Q: What chemical problem does this site pose?

A: The target, a nucleotidyltransferase domain-containing protein from Blautia, offers a strand with backbone groups available for hydrogen bonding, hydrophobic side chains beside it, and a tail mixing acidic and greasy residues. A nanobody has to cover the nonpolar surface while satisfying the polar groups. All structures and binding outcomes here are computed, not measured.

Q: These are the sequences, each numbered sequentially, with no antibody numbering scheme.

Target: MSKLMQDLIEEYVEAIKKIYGSHVRQIILYGSYARGDFRPDSDVDIMILVDMSDLELKAYAQQLSYMTYDFNMDNDLDIKPIAKSEEMESLF

Starting nanobody: QVQLVESGGGVVQAGGSLRLSCAASGSIFSNYDMAWYRQAPGNVRRLVAAIGRDGGRTNYEDSVRGRFTISRDNAENTVSLQMNSLKPEDTAIYYCNVGHPNVRVLYIDGSWGQGTQVTVSS

This is the structural model for those sequences.
Amino acid sequence: MSKLMQDLIEEYVEAIKKIYGSHVRQIILYGSYARGDFRPDSDVDIMILVDMSDLELKAYAQQLSYMTYDFNMDNDLDIKPIAKSEEMESLF
Amino acid sequence: QVQLVESGGGVVQAGGSLRLSCAASGSIFSNYDMAWYRQAPGNVRRLVAAIGRDGGRTNYEDSVRGRFTISRDNAENTVSLQMNSLKPEDTAIYYCNVGHPNVRVLYIDGSWGQGTQVTVSS
Repeated sequence: MSKLMQDLIEEYVEAIKKIYGSHVRQIILYGSYARGDFRPDSDVDIMILVDMSDLELKAYAQQLSYMTYDFNMDNDLDIKPIAKSEEMESLF
Repeated sequence: QVQLVESGGGVVQAGGSLRLSCAASGSIFSNYDMAWYRQAPGNVRRLVAAIGRDGGRTNYEDSVRGRFTISRDNAENTVSLQMNSLKPEDTAIYYCNVGHPNVRVLYIDGSWGQGTQVTVSS
């Protein structure tokens, strides 16, 4: 993964932290970008694990969606975030 | 809250070896996939190697593949990183935490140890 892409992903991580604040437990890259077999048109798959109930999580969905849309448009990316309550079970 | 204690770091010449160890407090260590991370000066913390909870599945950053070996001992609640053929670019503070061999963790809140410094001189 190029340095430019790494810098963009780090910037996106910081934007996520501004939305969810201290509730963020983990931010995870998965899919082709995590495996290293991505193509130029591949989605950037990101999972956001937060320490809140499913009901509380709904309150952030629109803000995440609008930030991600703007970020994707500004940087010509296709980030696909999924936000979930963190549980003790396996991540995948 | 789980506490993580990294050890085994030090100063070594290029080409040398070090073995890092991670001890996790608490009874739930064997329920988690674990990983080693490192943070070089001026950089974010990045994944180095990950190991599944049963010890069978592993994954490595490309720059360390073939040189580093992650292992775990669930009876002792420890994760280790054997580092061979060390290079100056391996200089960093090394941390252990939860991780999954099939993903790349970009951020983990809160539960980091103090880390263990590895310095590789040329």

How do they meet?

A: The binder's CDR3 runs along the strand: Arg104, Leu106, Tyr107 and Asp109 make backbone hydrogen bonds with target Leu29, Ile27 and Arg25. In CDR2, Arg53 hydrogen-bonds to target Ser90, while framework Val44 and Arg46 meet target Glu10. Each step's swaps are made on the incumbent, the best design so far, and judged against it.

Q: Is predicted binding worse or better with Y32E, R104N and Y107K?

A: Worse, and no reliable pose emerges. Binder Tyr32, in CDR1, has no steady contact to lose, but Arg104 lies against target Leu29, and Tyr107 against target Lys17, Val24 and Ile27. Lysine may be unwelcome beside Lys17, though the three swaps cannot be separated.

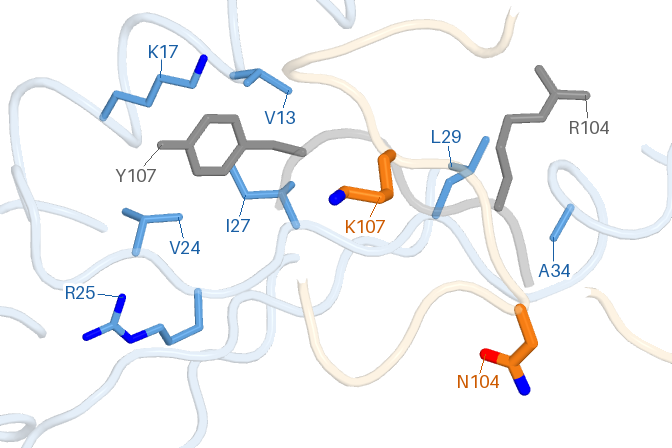
Y107K and R104N near target Lys17, Val24, Ile27 and Leu29, with old side chains gray, new ones orange and target residues blue. Throughout, dashed lines are the polar contacts of just the one model drawn; the text follows the consensus of the predictions, so the two can differ.

Q: Is complex formation favoured or disfavoured by G52S, G56S and G110F?

A: Strongly favoured in the prediction, and this becomes the incumbent. In CDR2, Ser52 rests on target Phe92, where glycine had no steady contact. Ser56 and CDR3's Phe110 make no lasting contacts. Binder Tyr32 now meets target Glu86 and Asp33 hydrogen-bonds to target Ser90, while Arg46 loses its salt bridge and Val103 leaves Phe92. Replacing glycines may steady the loops, but no single swap can be credited.

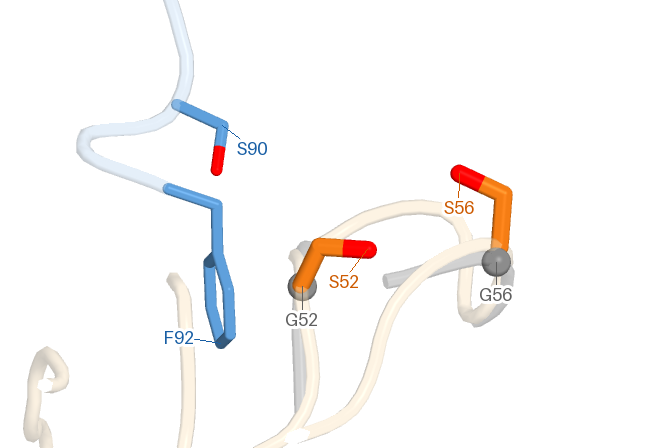
G52S and G56S near target Ser90 and Phe92, with the old binder laid onto the new pose.

Q: Should I108G be considered a downgrade?

A: Yes, a large predicted downgrade, with no dependable pose. Binder Ile108 only grazes target Arg25 and Gln26, so lost contacts explain little. Glycine's flexibility may loosen the CDR3 stretch that pairs with the strand.

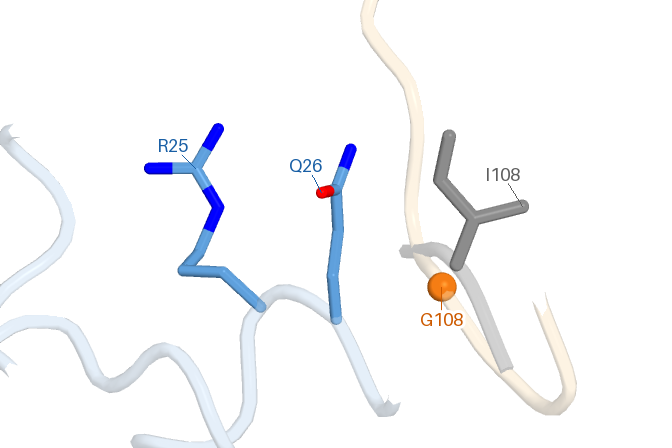
I108G beside target Arg25 and Gln26.

Q: Is the Y32G variant a stronger binder?

A: No, it is predicted to be much weaker, and its placement is uncertain. Glycine removes the ring that lies against target Glu86. That ring may also support the binder's own loops.

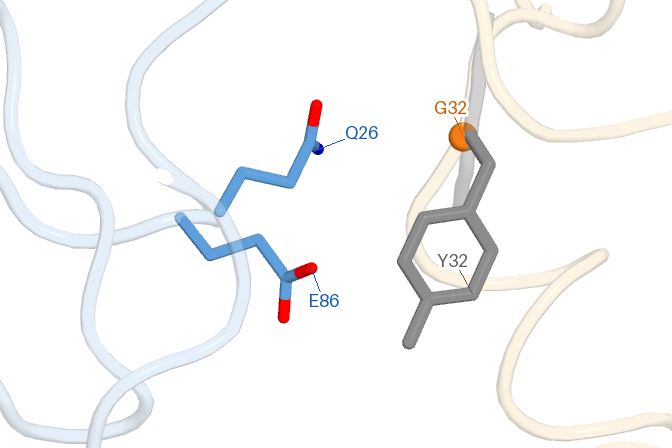
Y32G near target Gln26 and Glu86, with the variant laid onto the earlier pose.

Q: Does binding survive D33P intact?

A: No, modelled binding weakens sharply. Asp33, in CDR1, hydrogen-bonds to target Ser90 and the Leu91 backbone and touches Phe92. Proline has no polar side chain and keeps none of this. Binder His100 also loses its bond to target Gln26 and Arg53 leaves Ser90, although Ile108 settles against Gln26. The carboxylate probably anchors the tail.

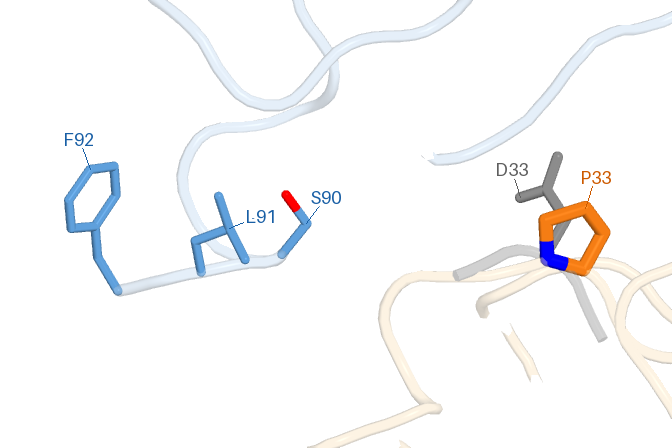
D33P beside target Ser90, Leu91 and Phe92.

Q: Does R53G strengthen the binder's hold?

A: No, the predicted hold gets far weaker. Binder Arg53 hydrogen-bonds to the backbone of target Glu89 and leans on Ser90; glycine reaches neither. Again His100 loses target Gln26 as Ile108 gains it. A long, positive hydrogen-bond donor seems well suited to this acidic stretch.

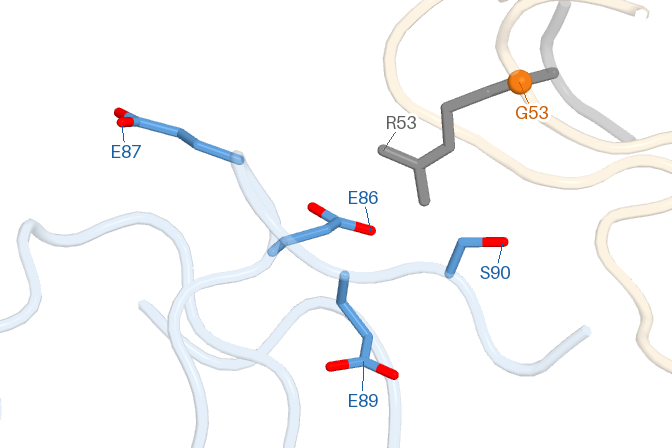
R53G near target Glu86, Glu87, Glu89 and Ser90.

Q: Is binding worse or better with T58A?

A: Neither; it is essentially unchanged in the prediction, and the incumbent stays. Threonine and alanine both just brush target Phe92 from CDR2. Neighbouring Arg57 loses its hydrogen bond to the Phe92 backbone, which suggests that bond matters little.

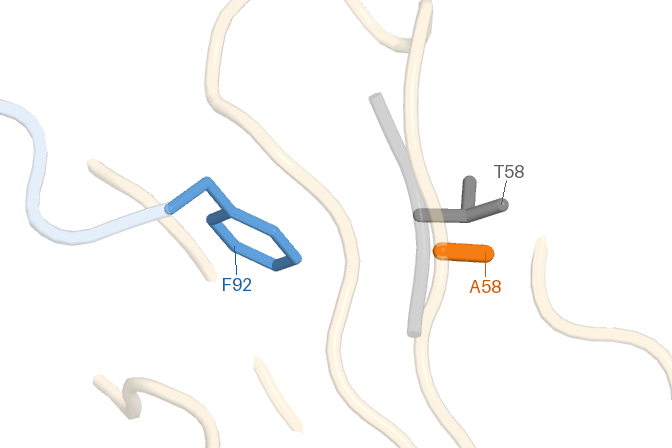
T58A beside target Phe92.

Q: Do Y32N, L106I and D109E favour complex formation?

A: They heavily disfavour it in the model. Binder Leu106 nestles among target Ile9, Val13, Ile27, Ile28 and Leu29; isoleucine, branching nearer the backbone, misses Ile9 and Ile28. Asn32 trades target Glu86 for a hydrogen bond to Gln26, and Glu109 keeps the backbone bond and salt bridge with target Arg25. New contacts from Val98 to target Gln26 and Tyr107 to target Val13 do not compensate. Poorer filling at 106 and the missing ring at 32 are both plausible causes.

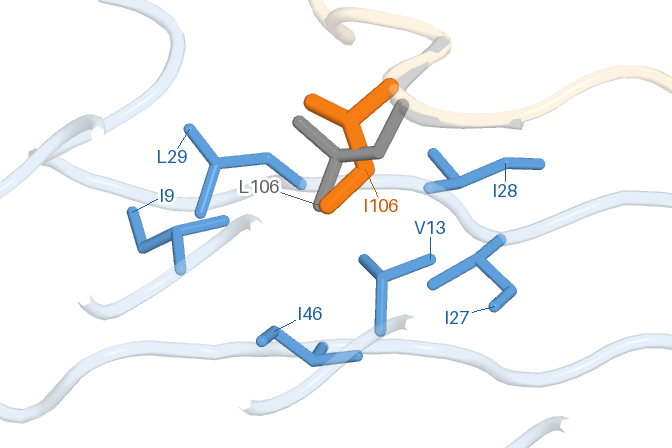
L106I among target Ile9, Val13, Ile27, Ile28 and Leu29.

Q: Would S52G, R57E and I108D count as a downgrade?

A: Yes, a predicted downgrade. Gly52 merely skims target Ser90 and Phe92, and Glu57 still lies on Phe92 but lacks arginine's bond to its backbone. Asp108 stays as peripheral as isoleucine. The binder also loses Tyr32's contact with target Glu86 and His100's bond to target Gln26. Looser packing or added negative charge near the acidic tail could be responsible.

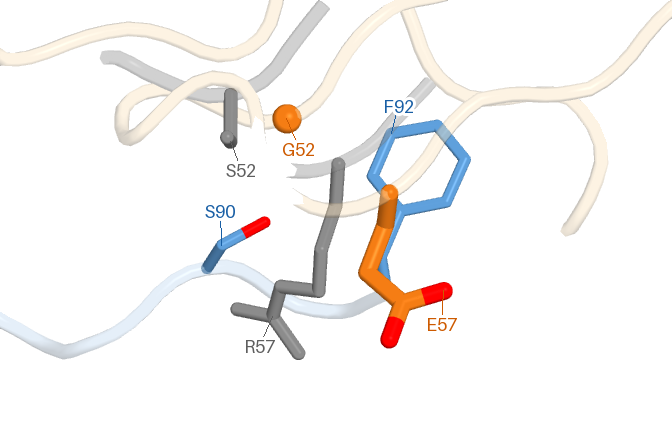
R57E and S52G near target Ser90 and Phe92.

Q: Does Y107H make a stronger binder?

A: No, a far weaker one, as computed. Histidine keeps the backbone bond to target Ile27, touches Ile27 and Lys17, and even adds a hydrogen bond to Lys17. But it loses tyrosine's contacts with target Val24 and Arg25. The larger ring's coverage appears to be worth more than the extra bond.

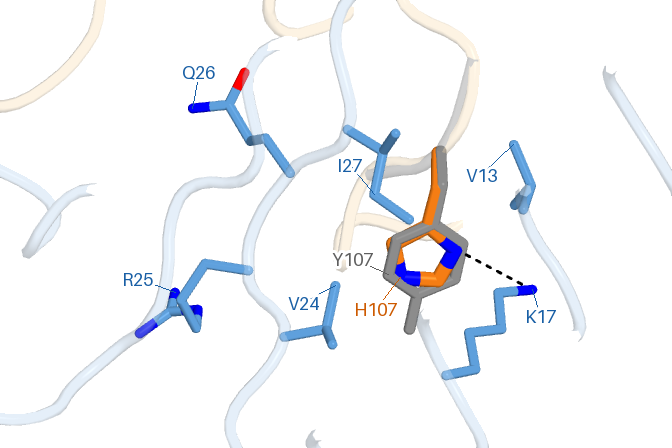
Y107H among target Lys17, Val24, Arg25 and Ile27.

Q: Does binding come through Y107V, I108M and D109L intact?

A: No, predicted binding falls steeply, leaving no trustworthy pose. Valine removes the ring at 107, leucine cannot form Asp109's salt bridge with target Arg25, and methionine alters a position with little contact. The first two are likely culprits, suggesting that hydrophobicity alone is not enough here.

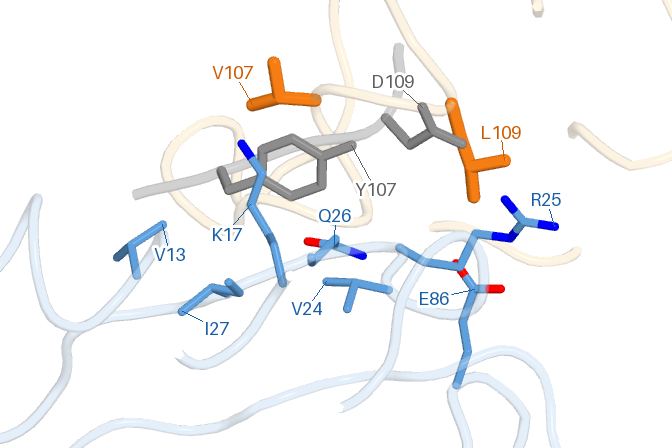
Y107V and D109L near target Lys17, Val24, Arg25 and Ile27, with the variant laid onto the earlier pose.

Q: Do A50I, V103W and I108Y tighten the grip?

A: No, the expected grip is much weaker, and the pose is unresolved. All three add bulk. CDR2's Ala50 already sits against target Phe92, and CDR3's Val103 against target Ile28 and Tyr30, so crowding at either is possible.

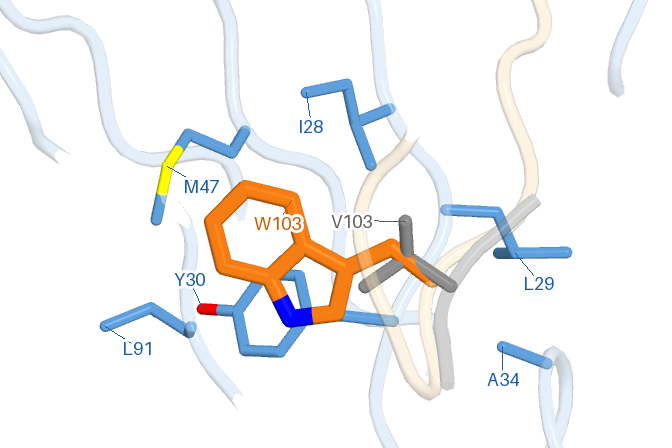
V103W near target Ile28, Leu29 and Tyr30.

Q: Is binding worse or better with I51F, P101S and L106I?

A: Far worse in the prediction, with no settled pose. Binder Ile51 hardly contacts target Phe92, whereas Pro101 lies against it and probably stiffens CDR3. L106I appears in a second losing combination, which raises suspicion without isolating it.

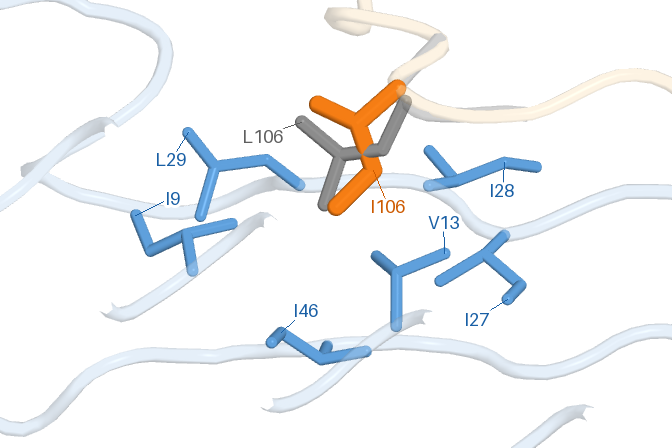
L106I near target Ile9, Val13, Ile27 and Leu29.

Q: Is complex formation favoured or disfavoured by Y107K alone?

A: Strongly disfavoured, as modelled, and no convincing pose remains. Lysine replaces the broad ring with a flexible chain and brings positive charge toward target Lys17 and Arg25. Since neutral histidine also fares poorly, losing tyrosine's shape is the likelier common cause.

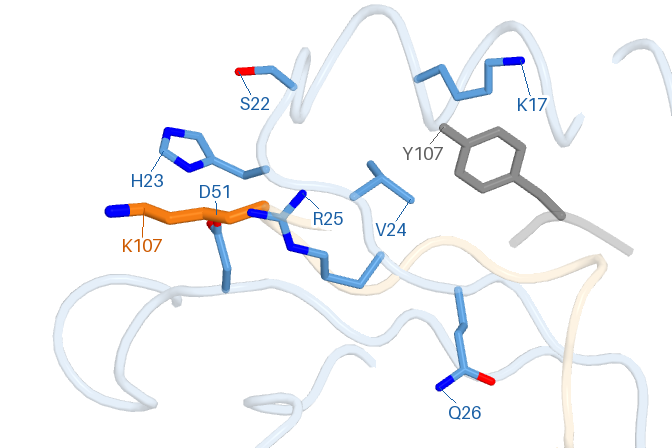
Y107K near target Lys17, Val24 and Arg25, with the variant laid onto the earlier pose.

Q: Is the variant with R104F, V105L and L106N a downgrade?

A: Yes, a severe one by prediction, without a reliable pose. Binder Arg104 bonds to target Leu29 through its backbone, which phenylalanine could in principle do too, and Val105 only brushes target Ile27. Asparagine at 106, offering a polar amide to a greasy patch, is the leading suspect.

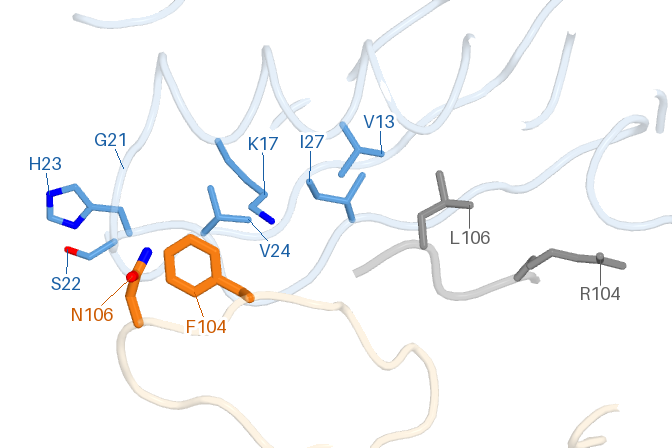
L106N and R104F near target Val13, Lys17, Val24 and Ile27, with the variant laid onto the earlier pose.

Q: Do D33G, N59Q and L106S give a stronger binder?

A: No, the predicted binder is much weaker and cannot be placed with confidence. Glycine removes Asp33's bonding group at the tail, and serine is too small and polar to replace Leu106. CDR2's Asn59 scarcely meets target Phe92. Two anchors probably go at once.

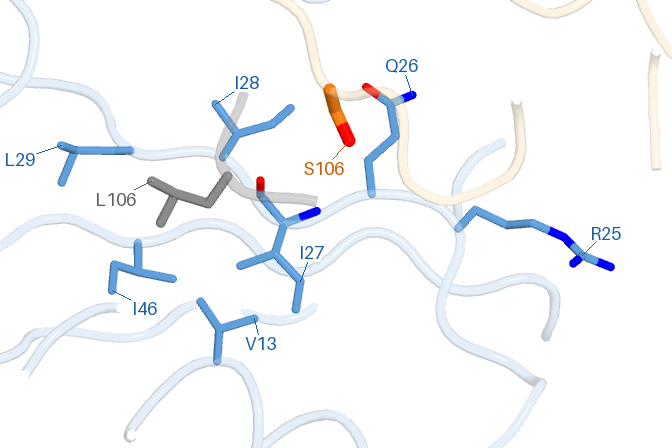
L106S near target Val13, Ile27, Ile28 and Leu29, with the variant laid onto the earlier pose.

Q: Does binding survive L106Y?

A: No, it weakens greatly in the model, and the pose becomes uncertain. This swap isolates position 106. Tyrosine is larger, flatter and tipped with a hydroxyl, so the hollow around target Ile9, Val13 and Leu29 seems to demand leucine's particular fit.

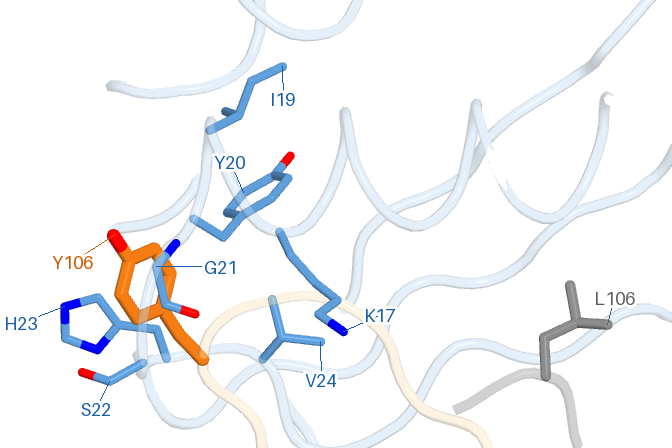
L106Y with target Lys17, Tyr20 and Val24, the variant laid onto the earlier pose.

Q: Does I108S strengthen the hold?

A: Yes, it strengthens predicted binding and becomes the incumbent. Serine, like isoleucine, only grazes target Arg25 and Gln26. Elsewhere, binder Arg53 gains a salt bridge with target Glu86 and Val98 meets target Gln26, while Tyr32 leaves Glu86 and Tyr107 leaves Arg25. The effect looks indirect: a small side chain may let the loops settle without glycine's floppiness.

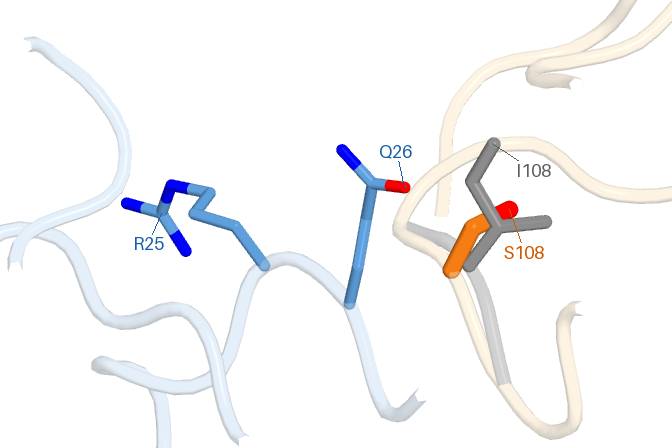
I108S beside target Arg25 and Gln26.

Q: Is binding worse or better with S108P?

A: Worse, according to the prediction. Proline presses on target Gln26 and Tyr107 regains target Arg25, but Val98 loses Gln26, Arg53 leaves target Ser90, and Asp33 loses its bond to the target Leu91 backbone. Proline's constrained backbone may shift the binder at the tail's expense.

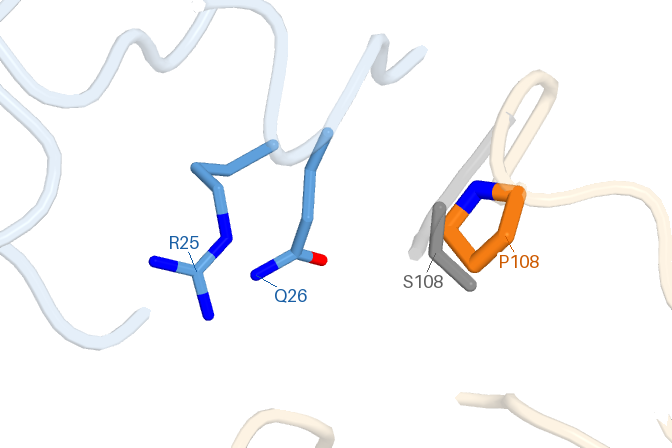
S108P beside target Arg25 and Gln26.

Q: Which design comes out best overall?

A: The one carrying G52S, G56S, I108S and G110F. Its modelled interface is confident, and it is predicted to bind far better than the start.

Final nanobody: QVQLVESGGGVVQAGGSLRLSCAASGSIFSNYDMAWYRQAPGNVRRLVAAISRDGSRTNYEDSVRGRFTISRDNAENTVSLQMNSLKPEDTAIYYCNVGHPNVRVLYSDFSWGQGTQVTVSS

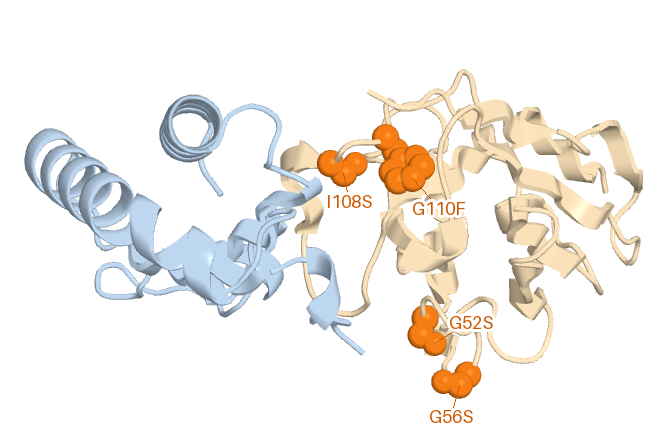
The final complex, with the target pale blue, the binder pale orange and side chains that differ from the start as orange spheres.

Q: What does this target want from a binder?

A: The predictions favour two anchors. One is a CDR3 paired backbone to backbone with target Arg25, Ile27 and Leu29. It carries leucine at 106 for the hydrophobic hollow, tyrosine at 107 across target Lys17 and Val24, and an acid at 109 facing Arg25. Serine does best of the residues tried at 108.

The other holds the tail: binder Asp33 bonds to target Ser90 and Leu91, and Arg53 supplies positive charge at target Glu86. Compact Ala50, Ser52 and Pro101 surround target Phe92, while position 58 tolerates alanine.

The predictions argue against glycine at binder positions 32, 53 and 108, proline at 33 and 108, and any of the tested replacements for Leu106 or Tyr107. An added contact is no gain if it disturbs either anchor.